# An antibody Fv against an ArnR1-like winged helix-turn-helix protein

The target was an ArnR1-like winged helix-turn-helix domain-containing protein from Nitrososphaeria.

Target sequence: MDKRNRFEIVADILTVLEREGAMYKTQIANKCNLDTRMLGRYIDMLLDARLITHDPDQPRAFIITDEGRRYLILYRRIKQMLSDYEFNLH

Starting Fv, numbered sequentially along each chain: VH: EVQLVESGGGLVQPGGSLRLSCAASGFFSSDIYLHWVRQAPGKGLEWVASILPKHGVTYYADSVKGRFTISADTSKNTAYLQMNSLRAEDTAVYYCAREYVESDLAGLDYWGQGTLVTVSS VL: DIQMTQSPSSLSASVGDRVTITCRASQSVSNELAWYQQKPGKAPKLLIYSASNLDSGVPSRFSGSRSGTDFTLTISSLQPEDFATYYCQQLWNVPYTFGQGTKVEIK

Folding the sequences together gives this model.
């Protein structure tokens, strides 16, 4: 059972694409620990939101967009705020 | 089962136009790339164009770019190849083919029977 | 563009022979290579997908392998129905180029 929320899963997908470059659907699924059906729904959402796009030279591969990188910047800032809070509780 | 049937081939003069159709029956998905591949008489196979119908993503060989347009009508389970400014070197049997259902698997697993396009004076 | 150099262009063989066909990519295509069989007047038929995997219904005498940019199709014991032309195709980058083909003829 996947315990990540939707925003964490999106961030994982976008982080893998930012780090690795163009990647195929099953490579993304493996690196993000998602089954292929679940990943398919995220890919459709991310394409519709223009956070990813198809690679211009590799039709079966996906790449992160500038808007996807913006999502990661915002997500990481929020995550750091929560991490500082959790750290102070110990 | 999947079947692909091409139609629209024929004899045309240089500079002319034809529209090829690829009708899919059985399982059709807009999430699977469809391809046009051609074979000139006595020659090898040449990739021509690809489309992903769901998102309208298209790719073309340089030899046909600007002259050919691939499109799809998902409500009719049909892809099209509009061929304009035809040249003698476009003479070939034109096949439509489908990519594997799994997008990462490299192979065209179903092919139509082909339709002959002859460009001659 | 990625060039696919297929060798040999033709070969003659007898039923029962081991046949090896090679396809070399001009640059890395990962495992994104397919092998097809084509008989005269017919559409190509997929044999091997993703370099080494048999398509459904393809006899086990067919196999594919990769070493770097070199890809090999092997028929372990040639049968009468295997006399055909064989093509490789890379599916890594557009244009999705094919090798020039290998015609396997009866001796």
């Amino acid at each position: 059972m996947d315990k990540r929320n939707r925003f964490e899963i999106v961030a994982d997908i976008l982080t893998v694409l930012e780090r690795e470059g163009a990647m195929y659907k099953t490579q993304i699924a493996n690196k993000c620990n998602l089954d292929t059906r679940m990943l398919g729904r995220y890919i459709d959402m991310l394409l519709d939101a223009r956070l990813i796009t198809h690679d211009p030279d590799q039709p079966r591969a996906f790449i992160i967009t500038d808007e996807g990188r913006r999502y990661l910047i915002l997500y990481r800032r929020i995550k750091q705020m929560l991490s500082d809070y959790e750290f102070n509780l110990h | 089962e999947v079947q692909l049937v091409e139609s629209g081939g024929g004899l045309v003069q240089p500079g002319g136009s034809l529209r090829l159709s690829c009708a899919a029956s059985g399982f059709f998905s807009s999430d699977i790339y469809l391809h046009w591949v051609r074979q000139a008489p006595g020659k090898g196979l040449e990739w021509v164009a690809s489309i992903l119908p769901k998102h309208g993503v298209t790719y073309y060989a340089d030899s046909v770019k600007g002259r050919f347009t691939i499109s799809a009508d998902t409500s009719k389970n049909t892809a099209y190849l509009q061929m304009n400014s035809l040249r003698a070197e476009d003479t070939a049997v034109y096949y439509c083919a489908r990519e594997y259902v799994e997008s990462d698997l490299a192979g065209l697993d179903y092919w139509g029977q082909g339709t002959l396009v002859t460009v001659s004076s | 563009d990625i060039q696919m150099t297929q060798s040999p262009s033709s070969l003659s063989a007898s039923v029962g022979d081991r046949v090896t066909i090679t396809c070399r990519a001009s640059q890395s295509v990962s495992n994104e290579l397919a092998w097809y069989q084509q008989k005269p007047g017919k559409a190509p038929k997929l044999l091997i997908y993703s370099a080494s995997n048999l398509d459904s219904g393809v006899p086990s005498r067919f196999s594919g392998s990769r070493s770097g940019t070199d890809f090999t199709l092997t028929i372990s014991s040639l049968q009468p129905e295997d006399f055909a032309t064989y093509y490789c195709q890379q599916l890594w980058n557009v244009p999705y180029t094919f090798g020039q083909g290998t015609k396997v003829e009866i001796k």

All structures and mutation effects were computed, and none was measured in an experiment.

## Aromatic side chains around target Pro59

The first candidate combined heavy Y59R and heavy A106S, and its predicted affinity decreased sharply. In the starting design, heavy Tyr59 of CDR-H2 lay against Pro56 and Pro59 in a target loop and hydrogen-bonded to the backbone of target Asp55. Heavy Ala106 of CDR-H3 only grazed target Arg60. The mutant could not be placed reliably on the target, so its contacts were unknown. Losing a flat ring beside the prolines was a plausible cause, although the two mutations were not separated.

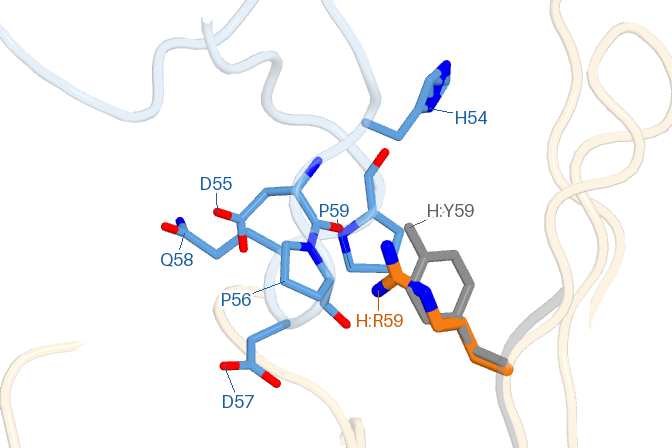
Heavy Y59R, overlaid on the earlier design's pose beside target residues His54 to Pro59, with the old side chain in gray, the new one in orange and target residues in blue. In every panel, a dashed line is a polar contact in that particular model; only those that persist from model to model count as bonds in the text.

Heavy Y33F and heavy L34M, both in CDR-H1, were together predicted to strengthen binding, and this candidate became the parent sequence. Heavy Tyr33 had rested on target Pro59 and hydrogen-bonded to its backbone and to target His54. Phenylalanine gave up those bonds but lay against both residues, and heavy Leu52 also came into contact with His54. Neither leucine nor methionine at heavy position 34 touched the target consistently.

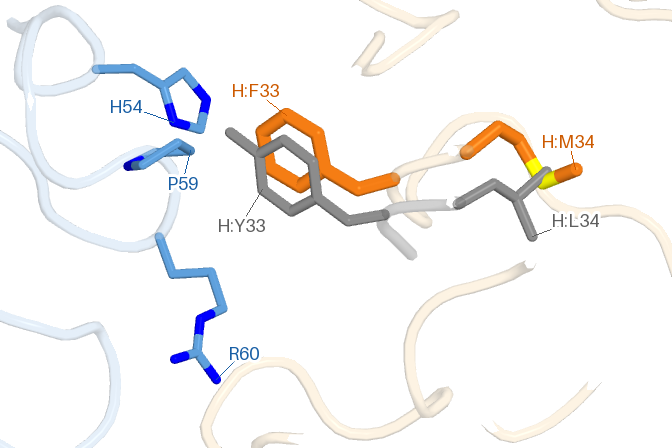
Heavy Y33F and L34M, shown with target His54, Pro59 and Arg60.

With light Y96F in CDR-L3, predicted affinity decreased steeply. Both rings rested on target Pro59, and light Glu32 even gained a hydrogen bond to target Tyr24, so the contacts did not explain the result. The tyrosine hydroxyl may have helped to organize the antibody's own loops.

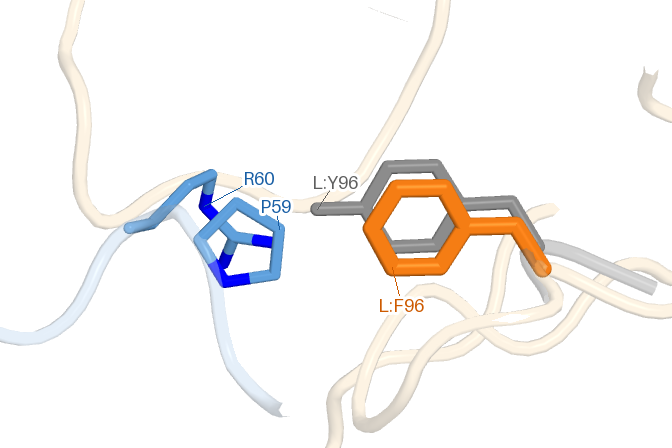
Light Y96F, shown with target Pro59 and Arg60.

Heavy F33Y, which restored the tyrosine while keeping heavy Met34, was inferior by the score. The hydrogen bonds to target His54 and the Pro59 backbone returned, and the ring touched Pro59 and Arg60, but it no longer lay against His54. This candidate isolated the preference for phenylalanine. A hydroxyl must shed water to enter an interface, and here its hydrogen bonds may not have repaid that cost.

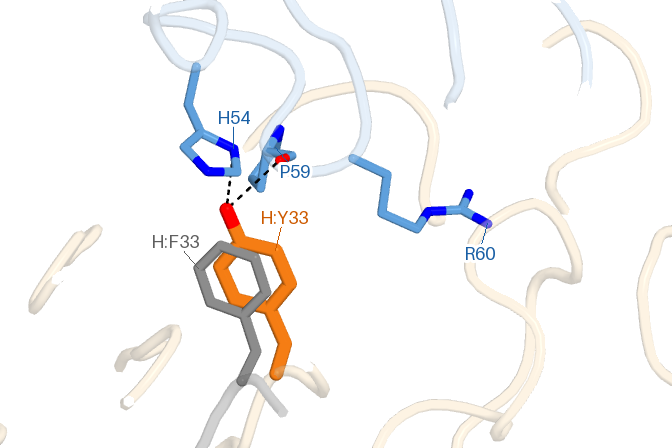
Heavy F33Y, shown with target His54, Pro59 and Arg60.

Heavy Y59I was predicted to weaken binding. Isoleucine still touched target Pro59 but lost the tyrosine's contact with Pro56 and its hydrogen bond to the Asp55 backbone. Nearby, heavy Phe33 lost contact with target His54, as did light Tyr96 with target Pro59. A hydrophobic side chain alone seemed insufficient, probably because spanning this loop took the length and polar tip of tyrosine.

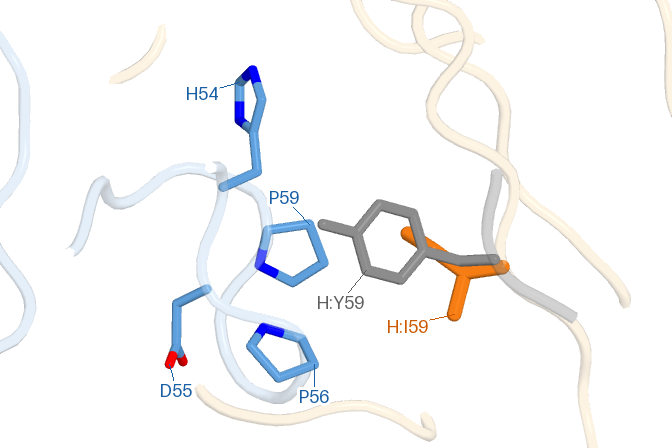
Heavy Y59I, shown with target His54, Asp55, Pro56 and Pro59.

## The target loop from Asp55 to Gln58

Predicted affinity decreased for the candidate carrying heavy F33S and light N93V. Serine kept none of the phenylalanine's contacts with target His54 and Pro59. In CDR-L3, light Asn93 had only brushed target Asp57 and Gln58, whereas valine settled against Gln58. An unfavorable approach between heavy Asp31 and target Asp44 also disappeared. The missing ring was the likelier cause of the decline, though neither mutation was tested alone.

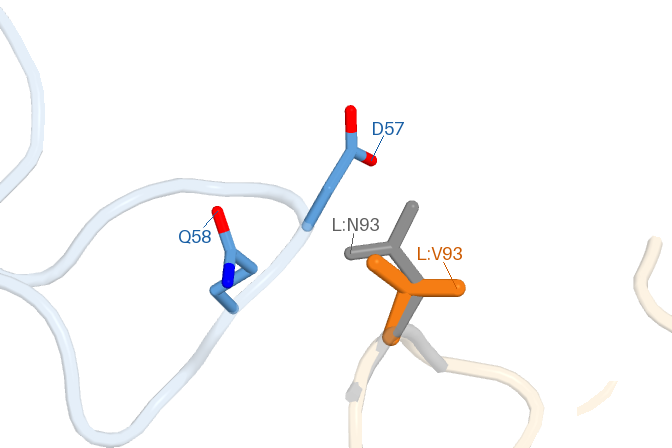
Light N93V, shown with target Asp57 and Gln58.

Light N93R on its own was superior by the score and was carried into the parent sequence. Where asparagine had made only glancing contact, arginine formed a salt bridge with target Asp57 and lay along Gln58. Its long chain and positive tip appeared well suited to reaching the acidic side chain on this loop.

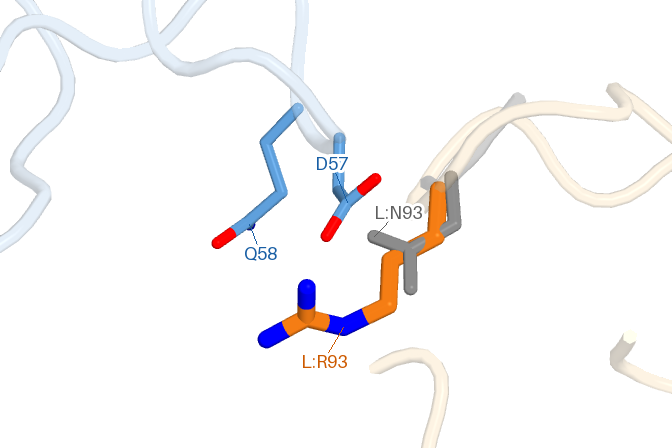
Light N93R, shown with target Asp57 and Gln58.

The pairing of heavy F33M with heavy Y59H was predicted to weaken binding greatly. In the parent sequence, heavy Phe33 touched target His54, Pro59 and Arg60, of which methionine kept only Pro59. Histidine at heavy position 59 also stayed on Pro59, but it hydrogen-bonded to the backbone of Pro56 instead of Asp55 and no longer lay against the Pro56 ring. Heavy Val57 lost its contact with target His54 as well. Both replacements seemed to cover less of the target, and their separate effects were unknown.

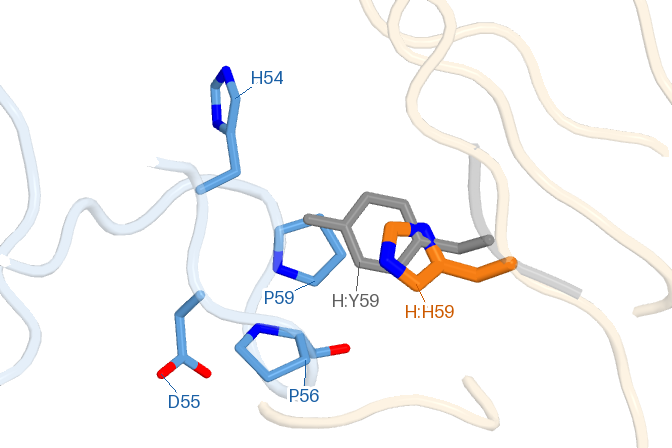
Heavy Y59H, shown with target His54, Asp55, Pro56 and Pro59.

Light R93P produced a large decrease in predicted affinity. Proline touched target Asp57 but offered neither the salt bridge nor the contact with Gln58. Its rigid backbone may also have strained CDR-L3, where the neighboring light Val94 formed a main-chain hydrogen bond with Asp57.

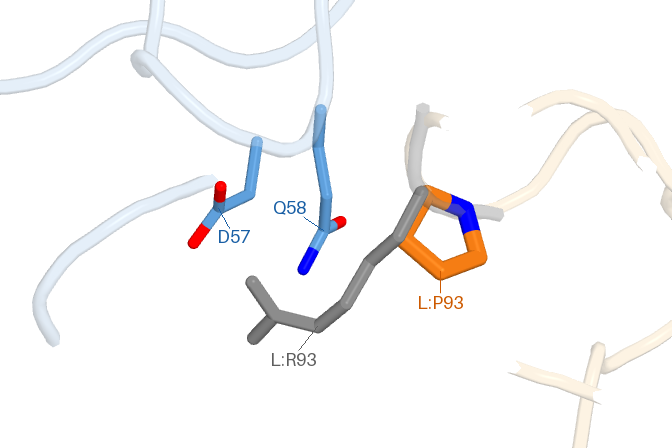
Light R93P, shown with target Asp57 and Gln58.

## CDR-H3 at target Tyr24, Lys25, Thr26 and Arg60

Heavy D104R was inferior to the parent sequence by the score. The aspartate had nestled against target Tyr24 and Thr26, hydrogen-bonding to the side chain and backbone of Thr26, while its own backbone bonded to target Arg60. Arginine retained only a contact with Thr26. Arg60 also lost its salt bridge with heavy Glu99 and its contact with heavy Phe33. Thr26 sits at the start of a helix, where exposed backbone NH groups welcome a carboxylate, so a bulky positive residue was probably a poor match.

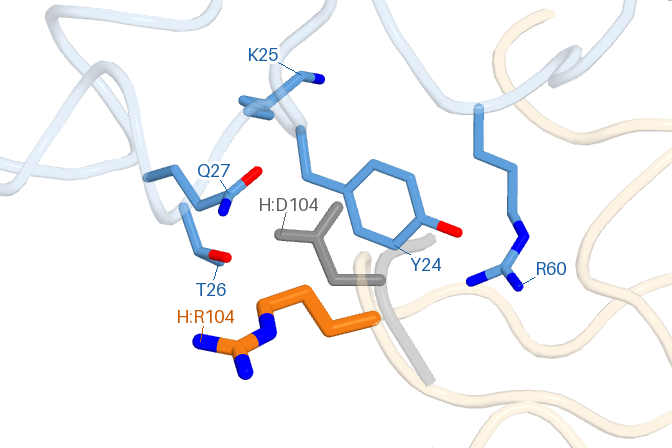
Heavy D104R, shown with target Tyr24, Lys25, Thr26, Gln27 and Arg60.

A candidate with heavy S103F, heavy D104E and light Y96D was predicted to bind far more weakly. Heavy Ser103 had grazed target Lys25, and phenylalanine found no lasting contact. Glutamate preserved most of the aspartate's interactions and added a hydrogen bond to the Lys25 backbone, but the backbone bond to target Arg60 was lost. Light Asp96 traded the tyrosine's contact with target Pro59 for a salt bridge with Arg60, while light Glu32 lost its own bridge to that residue. The new charge may simply have displaced an existing partner at the cost of a ring, but no single mutation could be blamed.

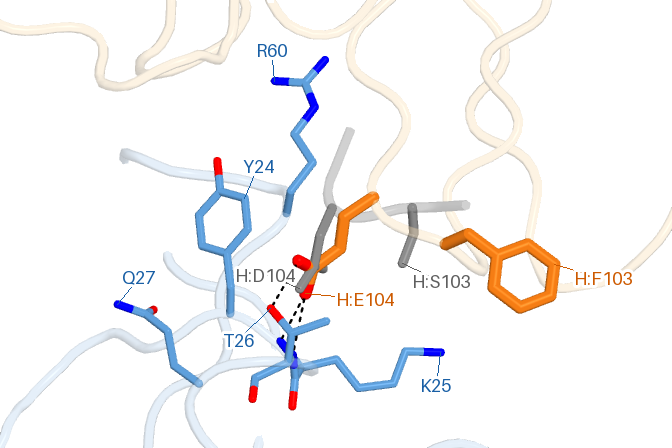
Heavy D104E and S103F, shown with target Tyr24, Lys25, Thr26, Gln27 and Arg60.

## The target helix at Asp44 and Asp48, and the heavy-chain loops

Predicted affinity increased with heavy H55R, V101S and S103D, and all three entered the parent sequence. In CDR-H2, heavy His55 had only leaned on target Leu47. Arginine kept that contact, formed salt bridges with Asp44 and Asp48 on the same helix, and hydrogen-bonded to the Asp44 backbone. In CDR-H3, heavy Asp103 turned a faint contact with target Lys25 into a salt bridge, while heavy position 101 had no regular target contact before or after. Heavy Phe33 and Leu52 both lost contact with target His54. The complementary charges probably outweighed those losses, though their individual shares were not resolved.

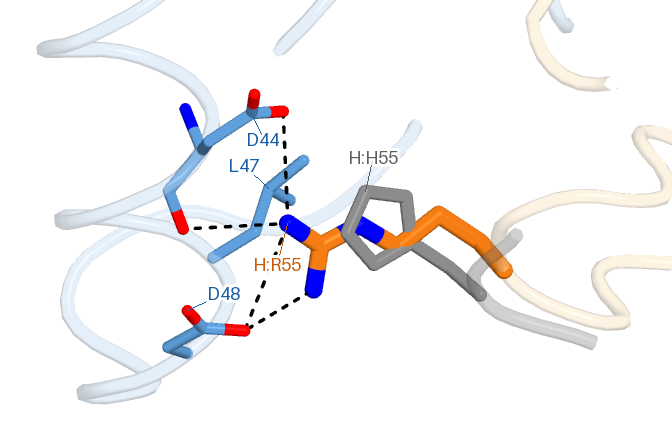
Heavy H55R, shown with target Asp44, Leu47 and Asp48.

Heavy R55K, D104S and L105F together made a candidate that was far inferior by the score. Lysine held on to target Leu47 and Asp48 but lost the arginine's bonds to Asp44. Heavy Ser104 only skimmed target Thr26 and Arg60, giving up the aspartate's hydrogen bonds. Heavy Phe105 lacked the backbone bond that leucine had made to Arg60, and the salt bridge between heavy Asp103 and target Lys25 also broke. The decline could have arisen in either heavy-chain loop or in both.

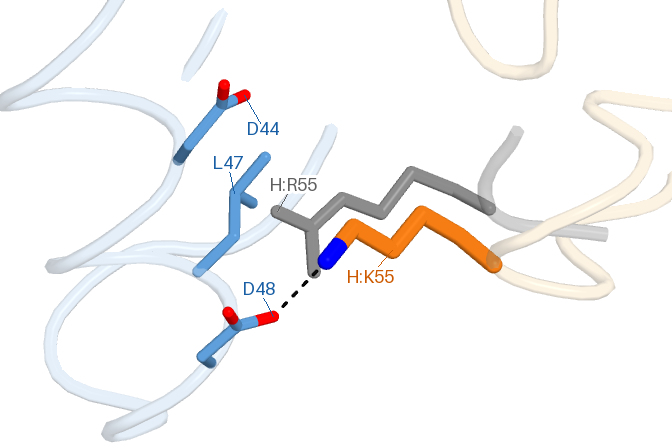
Heavy R55K, shown with target Asp44, Leu47 and Asp48.

Heavy L105D with light S30R left predicted affinity essentially unchanged, and the parent sequence was retained. Aspartate made the same hydrogen bond to target Arg60 as leucine, a main-chain interaction that needs no particular side chain. Light position 30, in CDR-L1, made no persistent target contact with either residue. Light Arg93 gained a hydrogen bond to target Gln58, while heavy Asp103 lost its hold on target Lys25. These changes may have cancelled, or each may have mattered little.

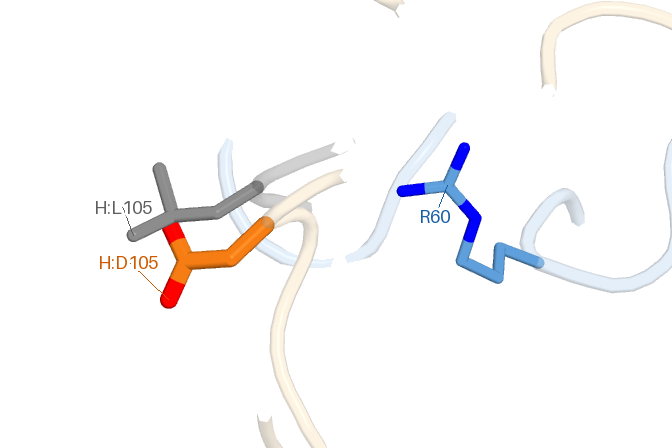
Heavy L105D, shown with target Arg60.

Heavy V57A in CDR-H2 was predicted to weaken binding. Valine had rested against His54 on a target strand, and alanine no longer reached it. With heavy Phe33 and Leu52 already out of contact with that histidine, the shorter side chain probably left it uncovered.

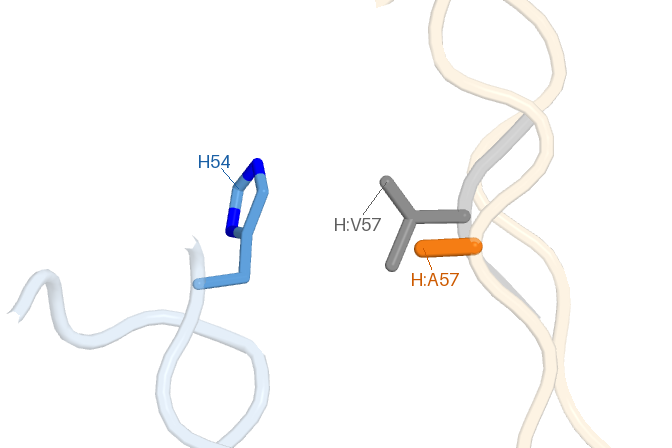
Heavy V57A, shown with target His54.

## The resulting design and the target's preferences

The best design carried heavy Y33F, L34M, H55R, V101S and S103D, together with light N93R. It was far superior to the starting design by the score, and its interface was predicted with confidence.

Final Fv: VH: EVQLVESGGGLVQPGGSLRLSCAASGFFSSDIFMHWVRQAPGKGLEWVASILPKRGVTYYADSVKGRFTISADTSKNTAYLQMNSLRAEDTAVYYCAREYSEDDLAGLDYWGQGTLVTVSS VL: DIQMTQSPSSLSASVGDRVTITCRASQSVSNELAWYQQKPGKAPKLLIYSASNLDSGVPSRFSGSRSGTDFTLTISSLQPEDFATYYCQQLWRVPYTFGQGTKVEIK

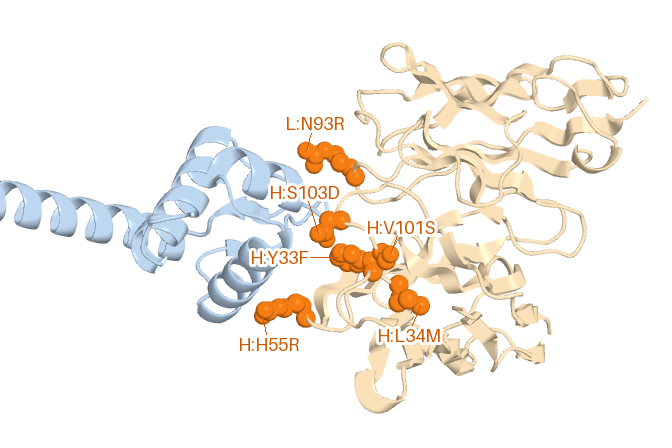
The final complex, with the target in pale blue, the binder in pale orange and the side chains that differ from the start as orange spheres.

The predictions favored aromatic rings around target Pro59, specifically phenylalanine at heavy 33 and tyrosine at heavy 59 and light 96, with valine at heavy 57 covering target His54. They also favored complementary charges around this core. Arginine at light 93 met target Asp57, and arginine at heavy 55 spanned target Asp44 and Asp48 alongside the unchanged heavy Lys54. Aspartate at heavy 104 held the start of the target helix at Thr26, whereas the value of heavy Asp103 opposite target Lys25 was less certain. Light Glu32 and backbone groups of CDR-H3 and CDR-L3 secured target Arg60.

The predictions disfavored replacing those rings with smaller or non-aromatic side chains, shortening heavy Val57, or placing arginine at heavy 104 or proline at light 93. They also argued against treating tyrosine and phenylalanine as interchangeable, since the hydroxyl was favored at light 96 and disfavored at heavy 33.